User: The target is a metal-binding protein from Endozoicomonas montiporae: MQDSIHGHNVLNLIREHNQPVNIDELLTAISQHFGTESRFHTCSAEGLSADQLVELFLAKGKLVLENEQIHFVGCRCKH

The starting nanobody, numbered sequentially along its chain, is: DVQLQASGGGSVQAGGSLRLSCVASQNIYDEYLMGWYRQVPGSQRERVALIHGEKIKYAGSVEGRFTISRDNAKNSIYLQMNNLKPEDSAVYYCRAVNDGFYWGQGTQVTVSS

Predicted complex (target, then binder):
Amino acid sequence: MQDSIHGHNVLNLIREHNQPVNIDELLTAISQHFGTESRFHTCSAEGLSADQLVELFLAKGKLVLENEQIHFVGCRCKH
Amino acid sequence: DVQLQASGGGSVQAGGSLRLSCVASQNIYDEYLMGWYRQVPGSQRERVALIHGEKIKYAGSVEGRFTISRDNAKNSIYLQMNNLKPEDSAVYYCRAVNDGFYWGQGTQVTVSS
Repeated sequence: MQDSIHGHNVLNLIREHNQPVNIDELLTAISQHFGTESRFHTCSAEGLSADQLVELFLAKGKLVLENEQIHFVGCRCKH
Repeated sequence: DVQLQASGGGSVQAGGSLRLSCVASQNIYDEYLMGWYRQVPGSQRERVALIHGEKIKYAGSVEGRFTISRDNAKNSIYLQMNNLKPEDSAVYYCRAVNDGFYWGQGTQVTVSS
């Protein structure tokens, strides 16, 4: 039985990868790194598939679609 | 919870056009990630188009032929499908994501050669 993986780990993977990807490539990378049967959680949601996790991150603005690519929107200093 | 109702499917000949509609049971504002997916029997659902605010992404196989749009006043998204091909035949589903994950019922699109 595999433990649930906190979504922050996926955000870290995206940041460390630092290459433009589309959503399907991102899902493949997540599956390759964490395993095809992995489940994910956030502070507000549990039992997520990789696809659901990415969708949630897009909806919440943690990831954005720009020029056919997924971009990590991390902490920003804003005034 | 958001309930989604997809419609507009049908049968057309190759080269034809169809417009799919998806009406939500409550307001779908720009913060919702909305999209269209399709599924051929025996395969996984394939992402066709996504819209979030003004950001849009298409699958490569449909880019230039399909157009997703959003009408917040009607709580609807649309998929205009032009120059249809037999390989576009599938059941099409709309999807909404915010704090929850929602699917609509499918609508069948059949394109004959």

Reply: All structures and binding effects described here are computed predictions, not laboratory measurements.

User: What does the binder mutation I56T do?

Reply: I56T is predicted to strengthen binding and becomes the reference, the design that the next mutation builds on. Neither side chain at this CDR2 position keeps a steady contact with the target. The neighbouring binder residue K57 gains a hydrogen bond to the backbone of target E68, so the benefit may be indirect.

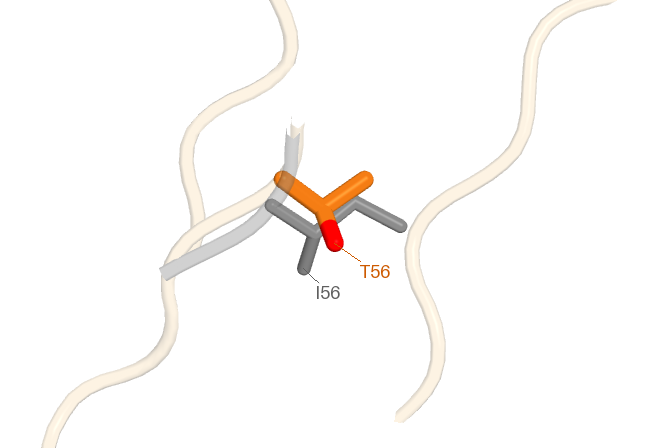
I56T is shown with the old side chain in gray and the new in orange, and no target residue (blue in close-ups) lies near enough to appear. The close-ups each come from a single predicted structure, whose polar contacts are dashed; the text goes by what most predictions agree on, which may be fewer bonds.

User: What about V97T, in CDR3?

Reply: V97T is predicted to be severely damaging and is dropped. V97 rests against target E55 and A59, whereas the mutant cannot be placed reliably on the target. Threonine has nearly the shape of valine, which suggests that its hydroxyl is the problem in this snug spot.

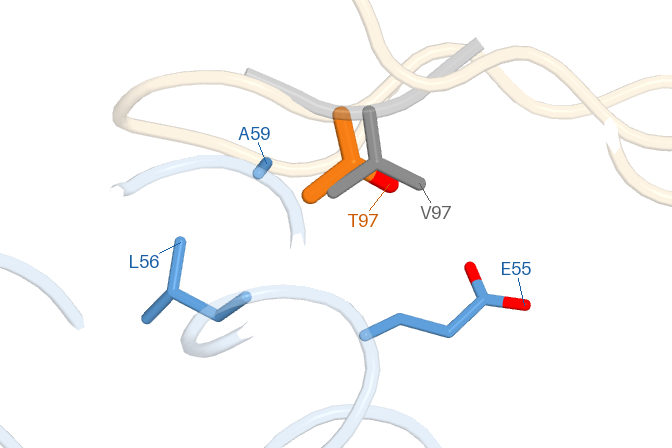
V97T is shown with target E55, L56 and A59.

User: How does K57L+N98Y fare?

Reply: It outperforms the reference in silico, and both mutations are carried forward. Binder position 57 gives up its salt bridge and hydrogen bond to target E68, but leucine still touches L65 and E68 and also reaches I23. In CDR3, Y98 settles against target A59 and K60, which asparagine only grazes. Binder Y58 gains a backbone hydrogen bond to target E68, while binder R95 loses its packing against E55. Added hydrophobic contact may explain the gain, though neither mutation can be credited alone.

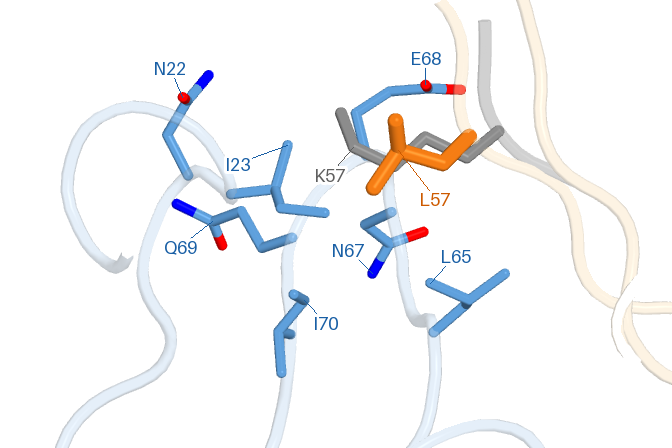
K57L is shown among target residues including I23, L65 and E68.

User: And L33E, in CDR1?

Reply: L33E is predicted to weaken binding sharply, so leucine stays. L33 lies against target E55, L58 and A59, and with glutamate no dependable bound arrangement emerges. A negative charge probably suits neither the nonpolar side chains there nor the acidic E55.

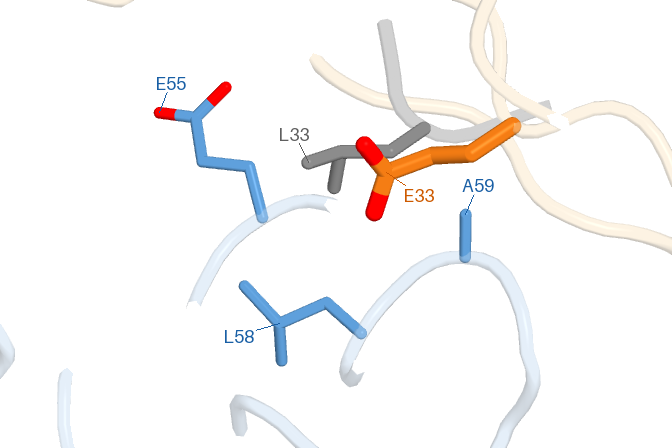
L33E is shown with target E55, L58 and A59.

User: What happens with Y58N, in CDR2?

Reply: Y58N is predicted to be tolerated, with no clear gain, and is not kept. The hydrogen bond to target E68 comes from the binder's backbone and survives the swap. Elsewhere, binder H52 gains contact with target L58, and binder E63 is no longer near the like-charged target E68, to little net effect.

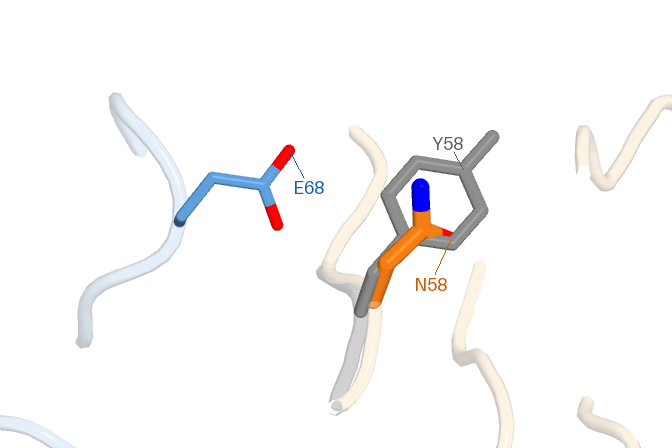
Y58N is shown beside target E68.

User: What does K55R do in the same loop?

Reply: Predicted binding is essentially unchanged, and K55 stays. Both positive side chains touch target L65 and form a salt bridge with E66. Arginine adds a hydrogen bond to the L65 backbone, and binder H52 again meets target L58, but neither brings an evident benefit.

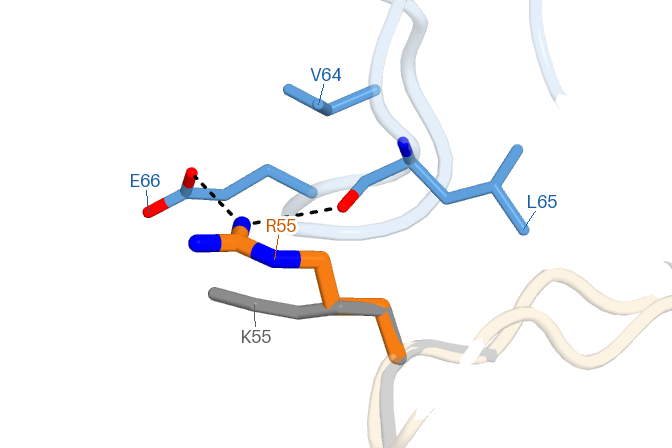
K55R is shown with target V64, L65 and E66.

User: The next step is L33V+F101V. What follows?

Reply: The pair is predicted to be advantageous and becomes the reference. V33 keeps leucine's contacts with target E55, L58 and A59, while V101 in CDR3 retains target Q52 but releases L48. Binder R95 gains a salt bridge to target D51, and binder L50 and H52 now lean on target E55 and L58, respectively. H52 loses its contacts with target A59, and binder Y58 its hydrogen bond to E68. The smaller side chains may let the binder seat differently on the target helix, but their contributions cannot be separated.

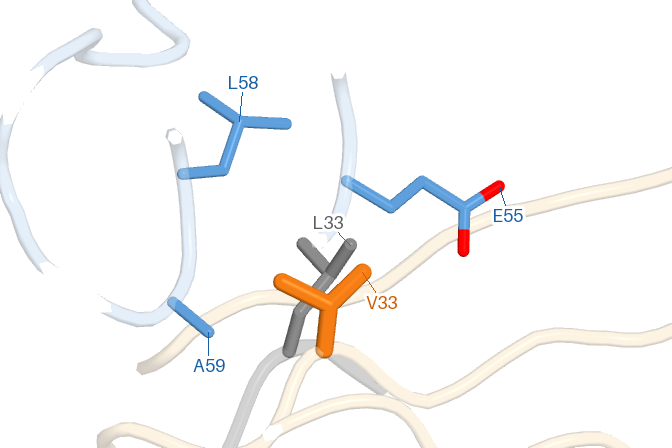
L33V is shown with target E55, L58 and A59.

User: How about Y98F?

Reply: Y98F performs about like the reference in silico and is not adopted. In this design either ring only skims target L56, A59 and K60, so the tyrosine hydroxyl appears dispensable.

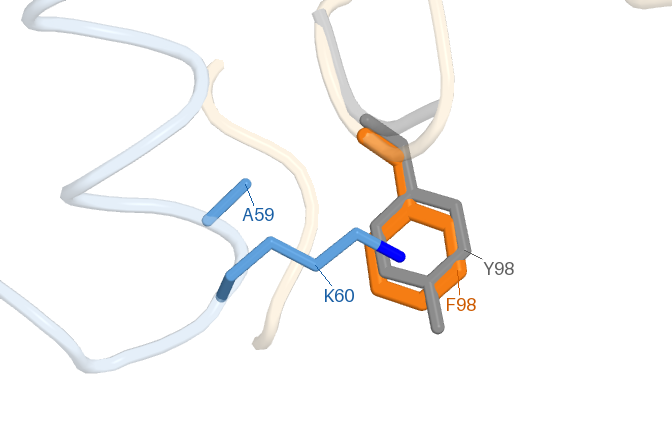
Y98F is shown with target A59 and K60.

User: What does Y58N do on the present reference?

Reply: It is again predicted to be neutral, and Y58 remains. Tyrosine now hardly reaches target E68, and the asparagine variant restores the backbone hydrogen bond to it. That bond seems to matter little.

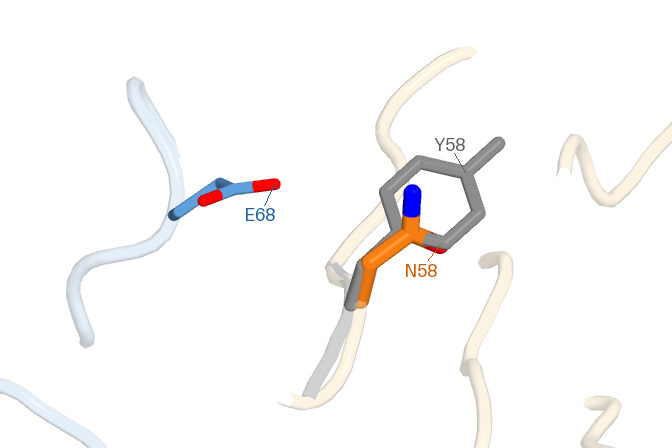
Y58N is shown next to target E68.

User: And R95L+V101N, both in CDR3?

Reply: This step is predicted to be highly damaging and is discarded. In the reference, R95 forms salt bridges with target D51 and E55, and V101 touches target Q52. The mutant has no trustworthy placement. Removing a positive charge from that acidic patch is a plausible cause, although the polar N101 may contribute.

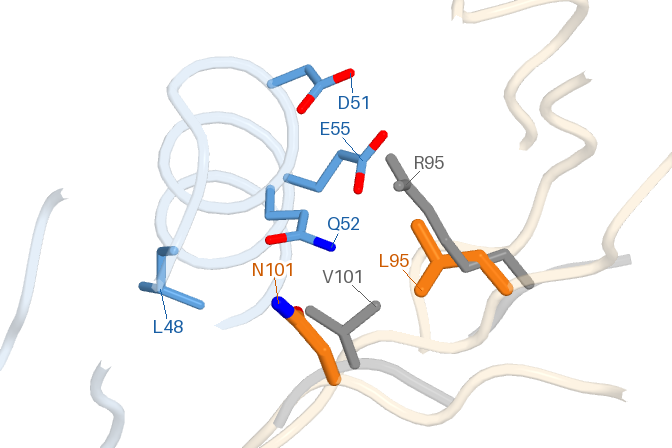
R95L+V101N is shown with target L48, D51, Q52 and E55.

User: What comes of R95K+Y98K?

Reply: It underperforms by a wide margin in silico, so the reference stands. K95 still pairs with target D51 and E55, and K98, like tyrosine, only brushes target L56, A59 and K60. Binder R47 gains a salt bridge to D51, while binder H52 loses its packing on target L58. These contacts hardly explain so large a drop. Arginine's broad charged group may matter, or K98 may sit poorly near the positive target K60.

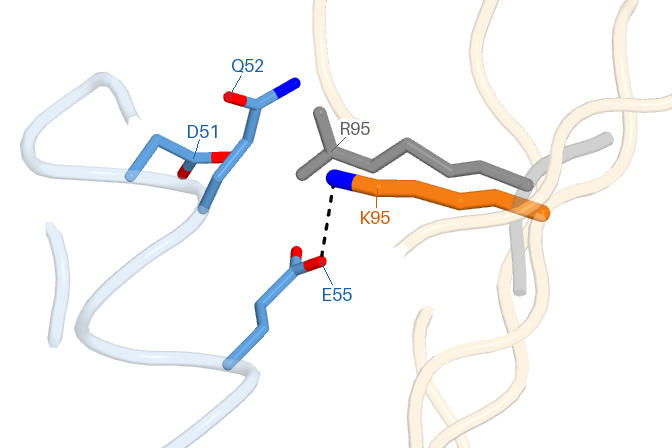
R95K is shown with target D51, Q52 and E55.

User: What about R95F alone?

Reply: R95F is predicted to weaken binding greatly and is rejected. The ring touches target E55 but cannot make arginine's salt bridges to D51 and E55, and binder L50 and H52 lose packing too. New contacts from binder Y37, R47 and Y98 to target E55, D51 and K60, respectively, do not compensate. This step isolates position 95 and suggests that its charge pairing is important.

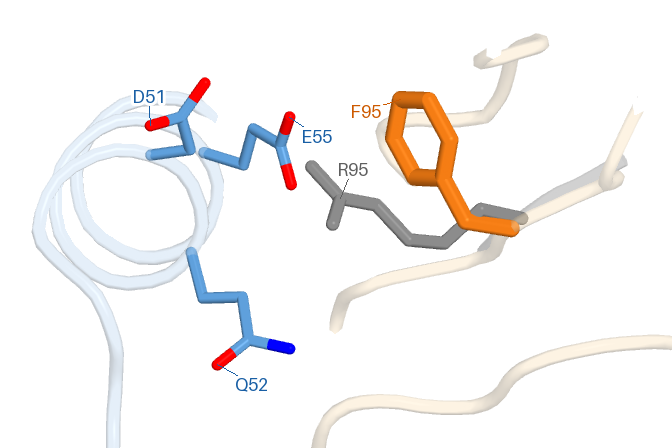
R95F is shown with target D51, Q52 and E55.

User: How does E31K+V33A, in CDR1, turn out?

Reply: A large loss of binding is predicted, and neither mutation is kept. Binder E31 scarcely meets target A59, whereas V33 nestles against target E55, L58 and A59. The mutant yields no reliable complex. Alanine may be too small to fill that space, but the charge reversal at 31 could also be responsible.

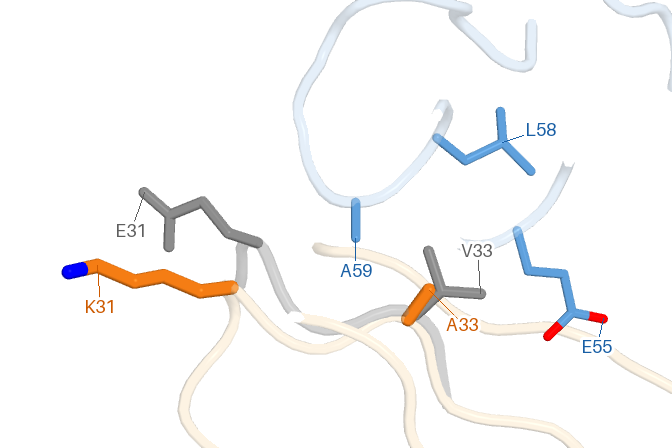
E31K+V33A is shown with target E55, L58 and A59.

User: And H52I+K55I, in CDR2?

Reply: The pair is predicted to be strongly damaging and is set aside. I52 still touches target L58, and I55 target L65. However, the hydrogen bond from H52 to the L58 backbone and the salt bridge from K55 to target E66 disappear, and binder L57 loses target I23. Nonpolar contact apparently cannot replace those polar links, though which loss matters more is unresolved.

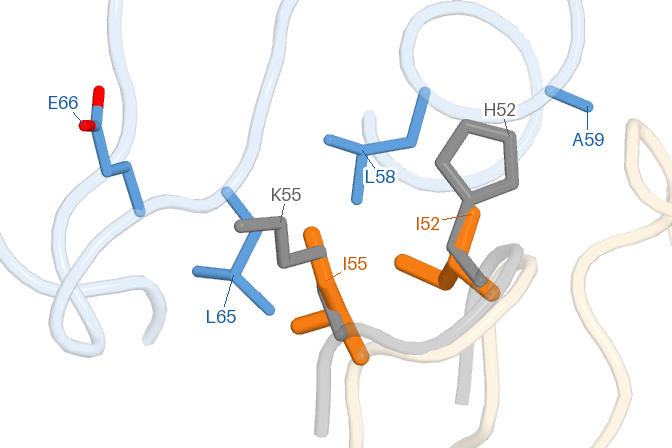
H52I+K55I is shown with target L58, A59, L65 and E66.

User: What does Y58N+V101L give?

Reply: It underperforms in silico, leaving the reference unchanged. Position 58 stays at the fringe of target E68, while L101 reaches target L48 as well as Q52. Binder Y37 and R47 gain polar contacts with target D51, but binder V33 and L50 lose their packing on target E55, as does H52 on L58. Since Y58N alone is neutral, V101L is the likelier cause, perhaps because its extra bulk shifts the binder on the helix.

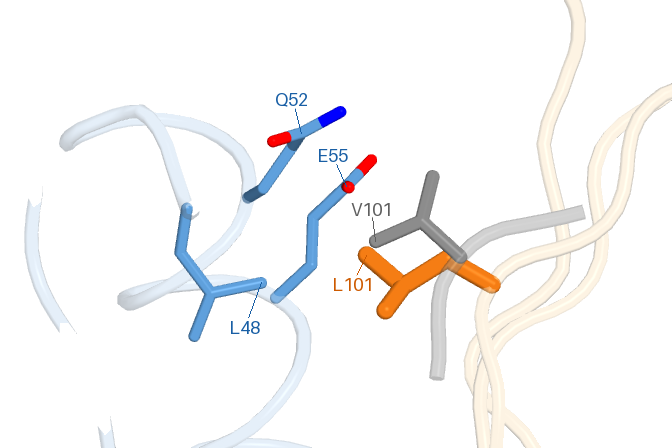
V101L is shown with target L48, Q52 and E55.

User: How about E31I+Y98Q?

Reply: It is predicted to weaken binding substantially and is not carried forward. Old and new residues alike make only glancing contact, position 31 with target A59 and position 98 with target L56, A59 and K60. Binder H52 loses its packing on target L58, but the contacts do not account for the size of the effect.

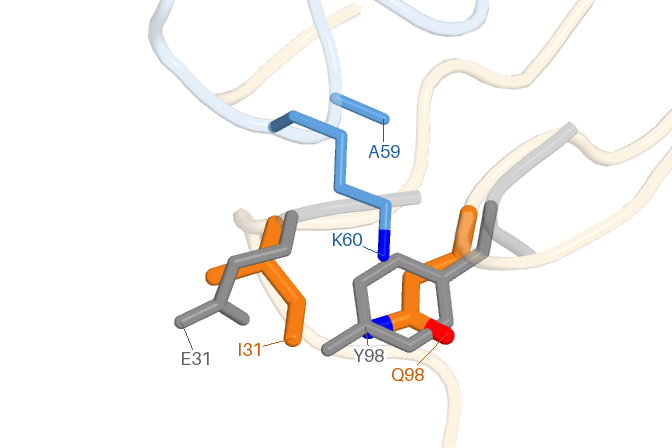
E31I+Y98Q is shown with target A59 and K60.

User: What happens with H52Y+T56G?

Reply: This step falls far below the reference in silico and is dropped. H52 touches target L58 and hydrogen bonds to its backbone, while T56 only grazes target L65 and E68. No credible bound structure emerges for the mutant. Tyrosine may be too large for histidine's place, or glycine may loosen CDR2.

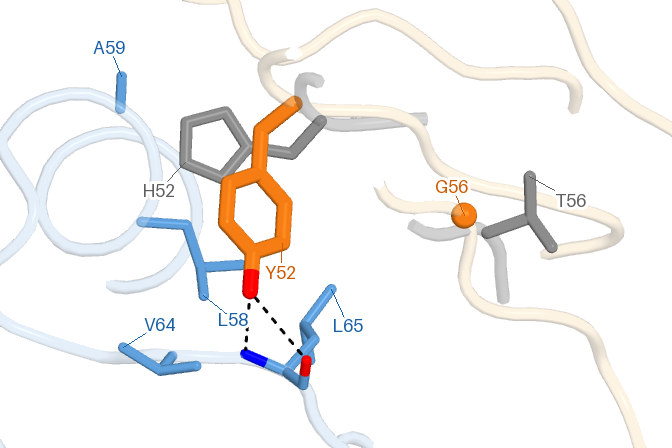
H52Y+T56G is shown with target L58, A59, V64 and L65.

User: And L57F+Y98F?

Reply: The pair is predicted to be damaging, so the reference holds. F57 keeps leucine's contacts with target I23 and E68 but loses L65, and position 98 remains peripheral. Y98F alone is tolerated, which points to a poorer fit of the ring at 57.

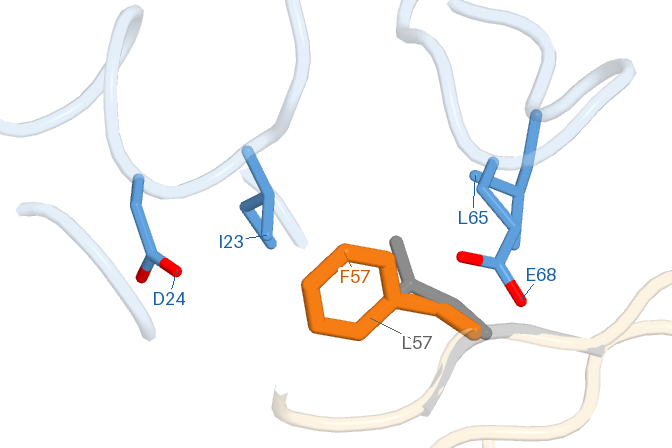
L57F is shown with target I23, D24, L65 and E68.

User: What does L57Y do?

Reply: L57Y is predicted to weaken binding, and leucine stays. Tyrosine keeps the contacts with target I23, L65 and E68 and even adds a hydrogen bond to target D24, so the contacts do not explain the decline. An aromatic ring may simply suit this patch less well than leucine does.

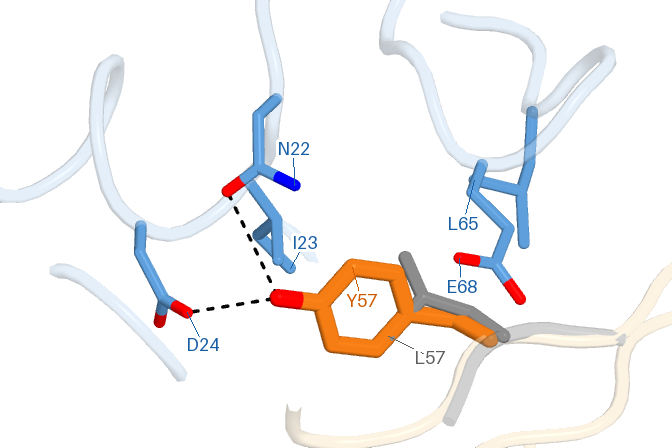
L57Y is shown with target N22, I23, D24, L65 and E68.

User: Which design is best overall?

Reply: The nanobody carrying L33V+I56T+K57L+N98Y+F101V is best. It far outperforms the start in silico, although its interface is predicted with only moderate confidence. Its sequence is: DVQLQASGGGSVQAGGSLRLSCVASQNIYDEYVMGWYRQVPGSQRERVALIHGEKTLYAGSVEGRFTISRDNAKNSIYLQMNNLKPEDSAVYYCRAVYDGVYWGQGTQVTVSS

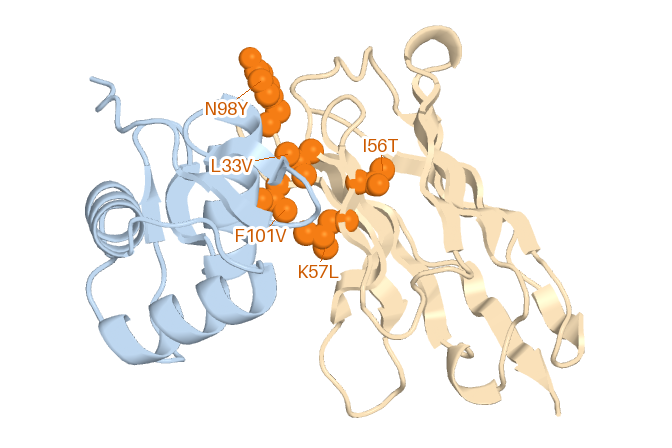
The whole final complex is shown with the target in pale blue, the binder in pale orange and the side chains that differ from the start as orange spheres.

User: What does this target want from a binder?

Reply: Along the target helix from D51 to K60, the predictions favor a positive charge accompanied by compact nonpolar side chains. Binder R95 pairs with target D51 and E55, while valines at binder positions 33, 97 and 101 cover target Q52, E55, L56, L58 and A59. In CDR2, they favor H52 for its hydrogen bond to the target L58 backbone, lysine or arginine at 55 facing target E66, and leucine at 57 against target I23 and L65. Threonine is preferred to isoleucine at 56. Position 58 accepts tyrosine or asparagine, and 98 accepts tyrosine or phenylalanine. Framework residues Y37 and R47 contact target E55 and D24, respectively, but no step mutates them.

The predictions argue against replacing binder R95, or placing an acid at 33, a polar group at 97 or an aromatic ring at 57. Less certainly, because the evidence comes from paired mutations, they also disfavor replacing E31 or H52, alanine at 33, isoleucine at 55, lysine or glutamine at 98, and leucine or asparagine at 101.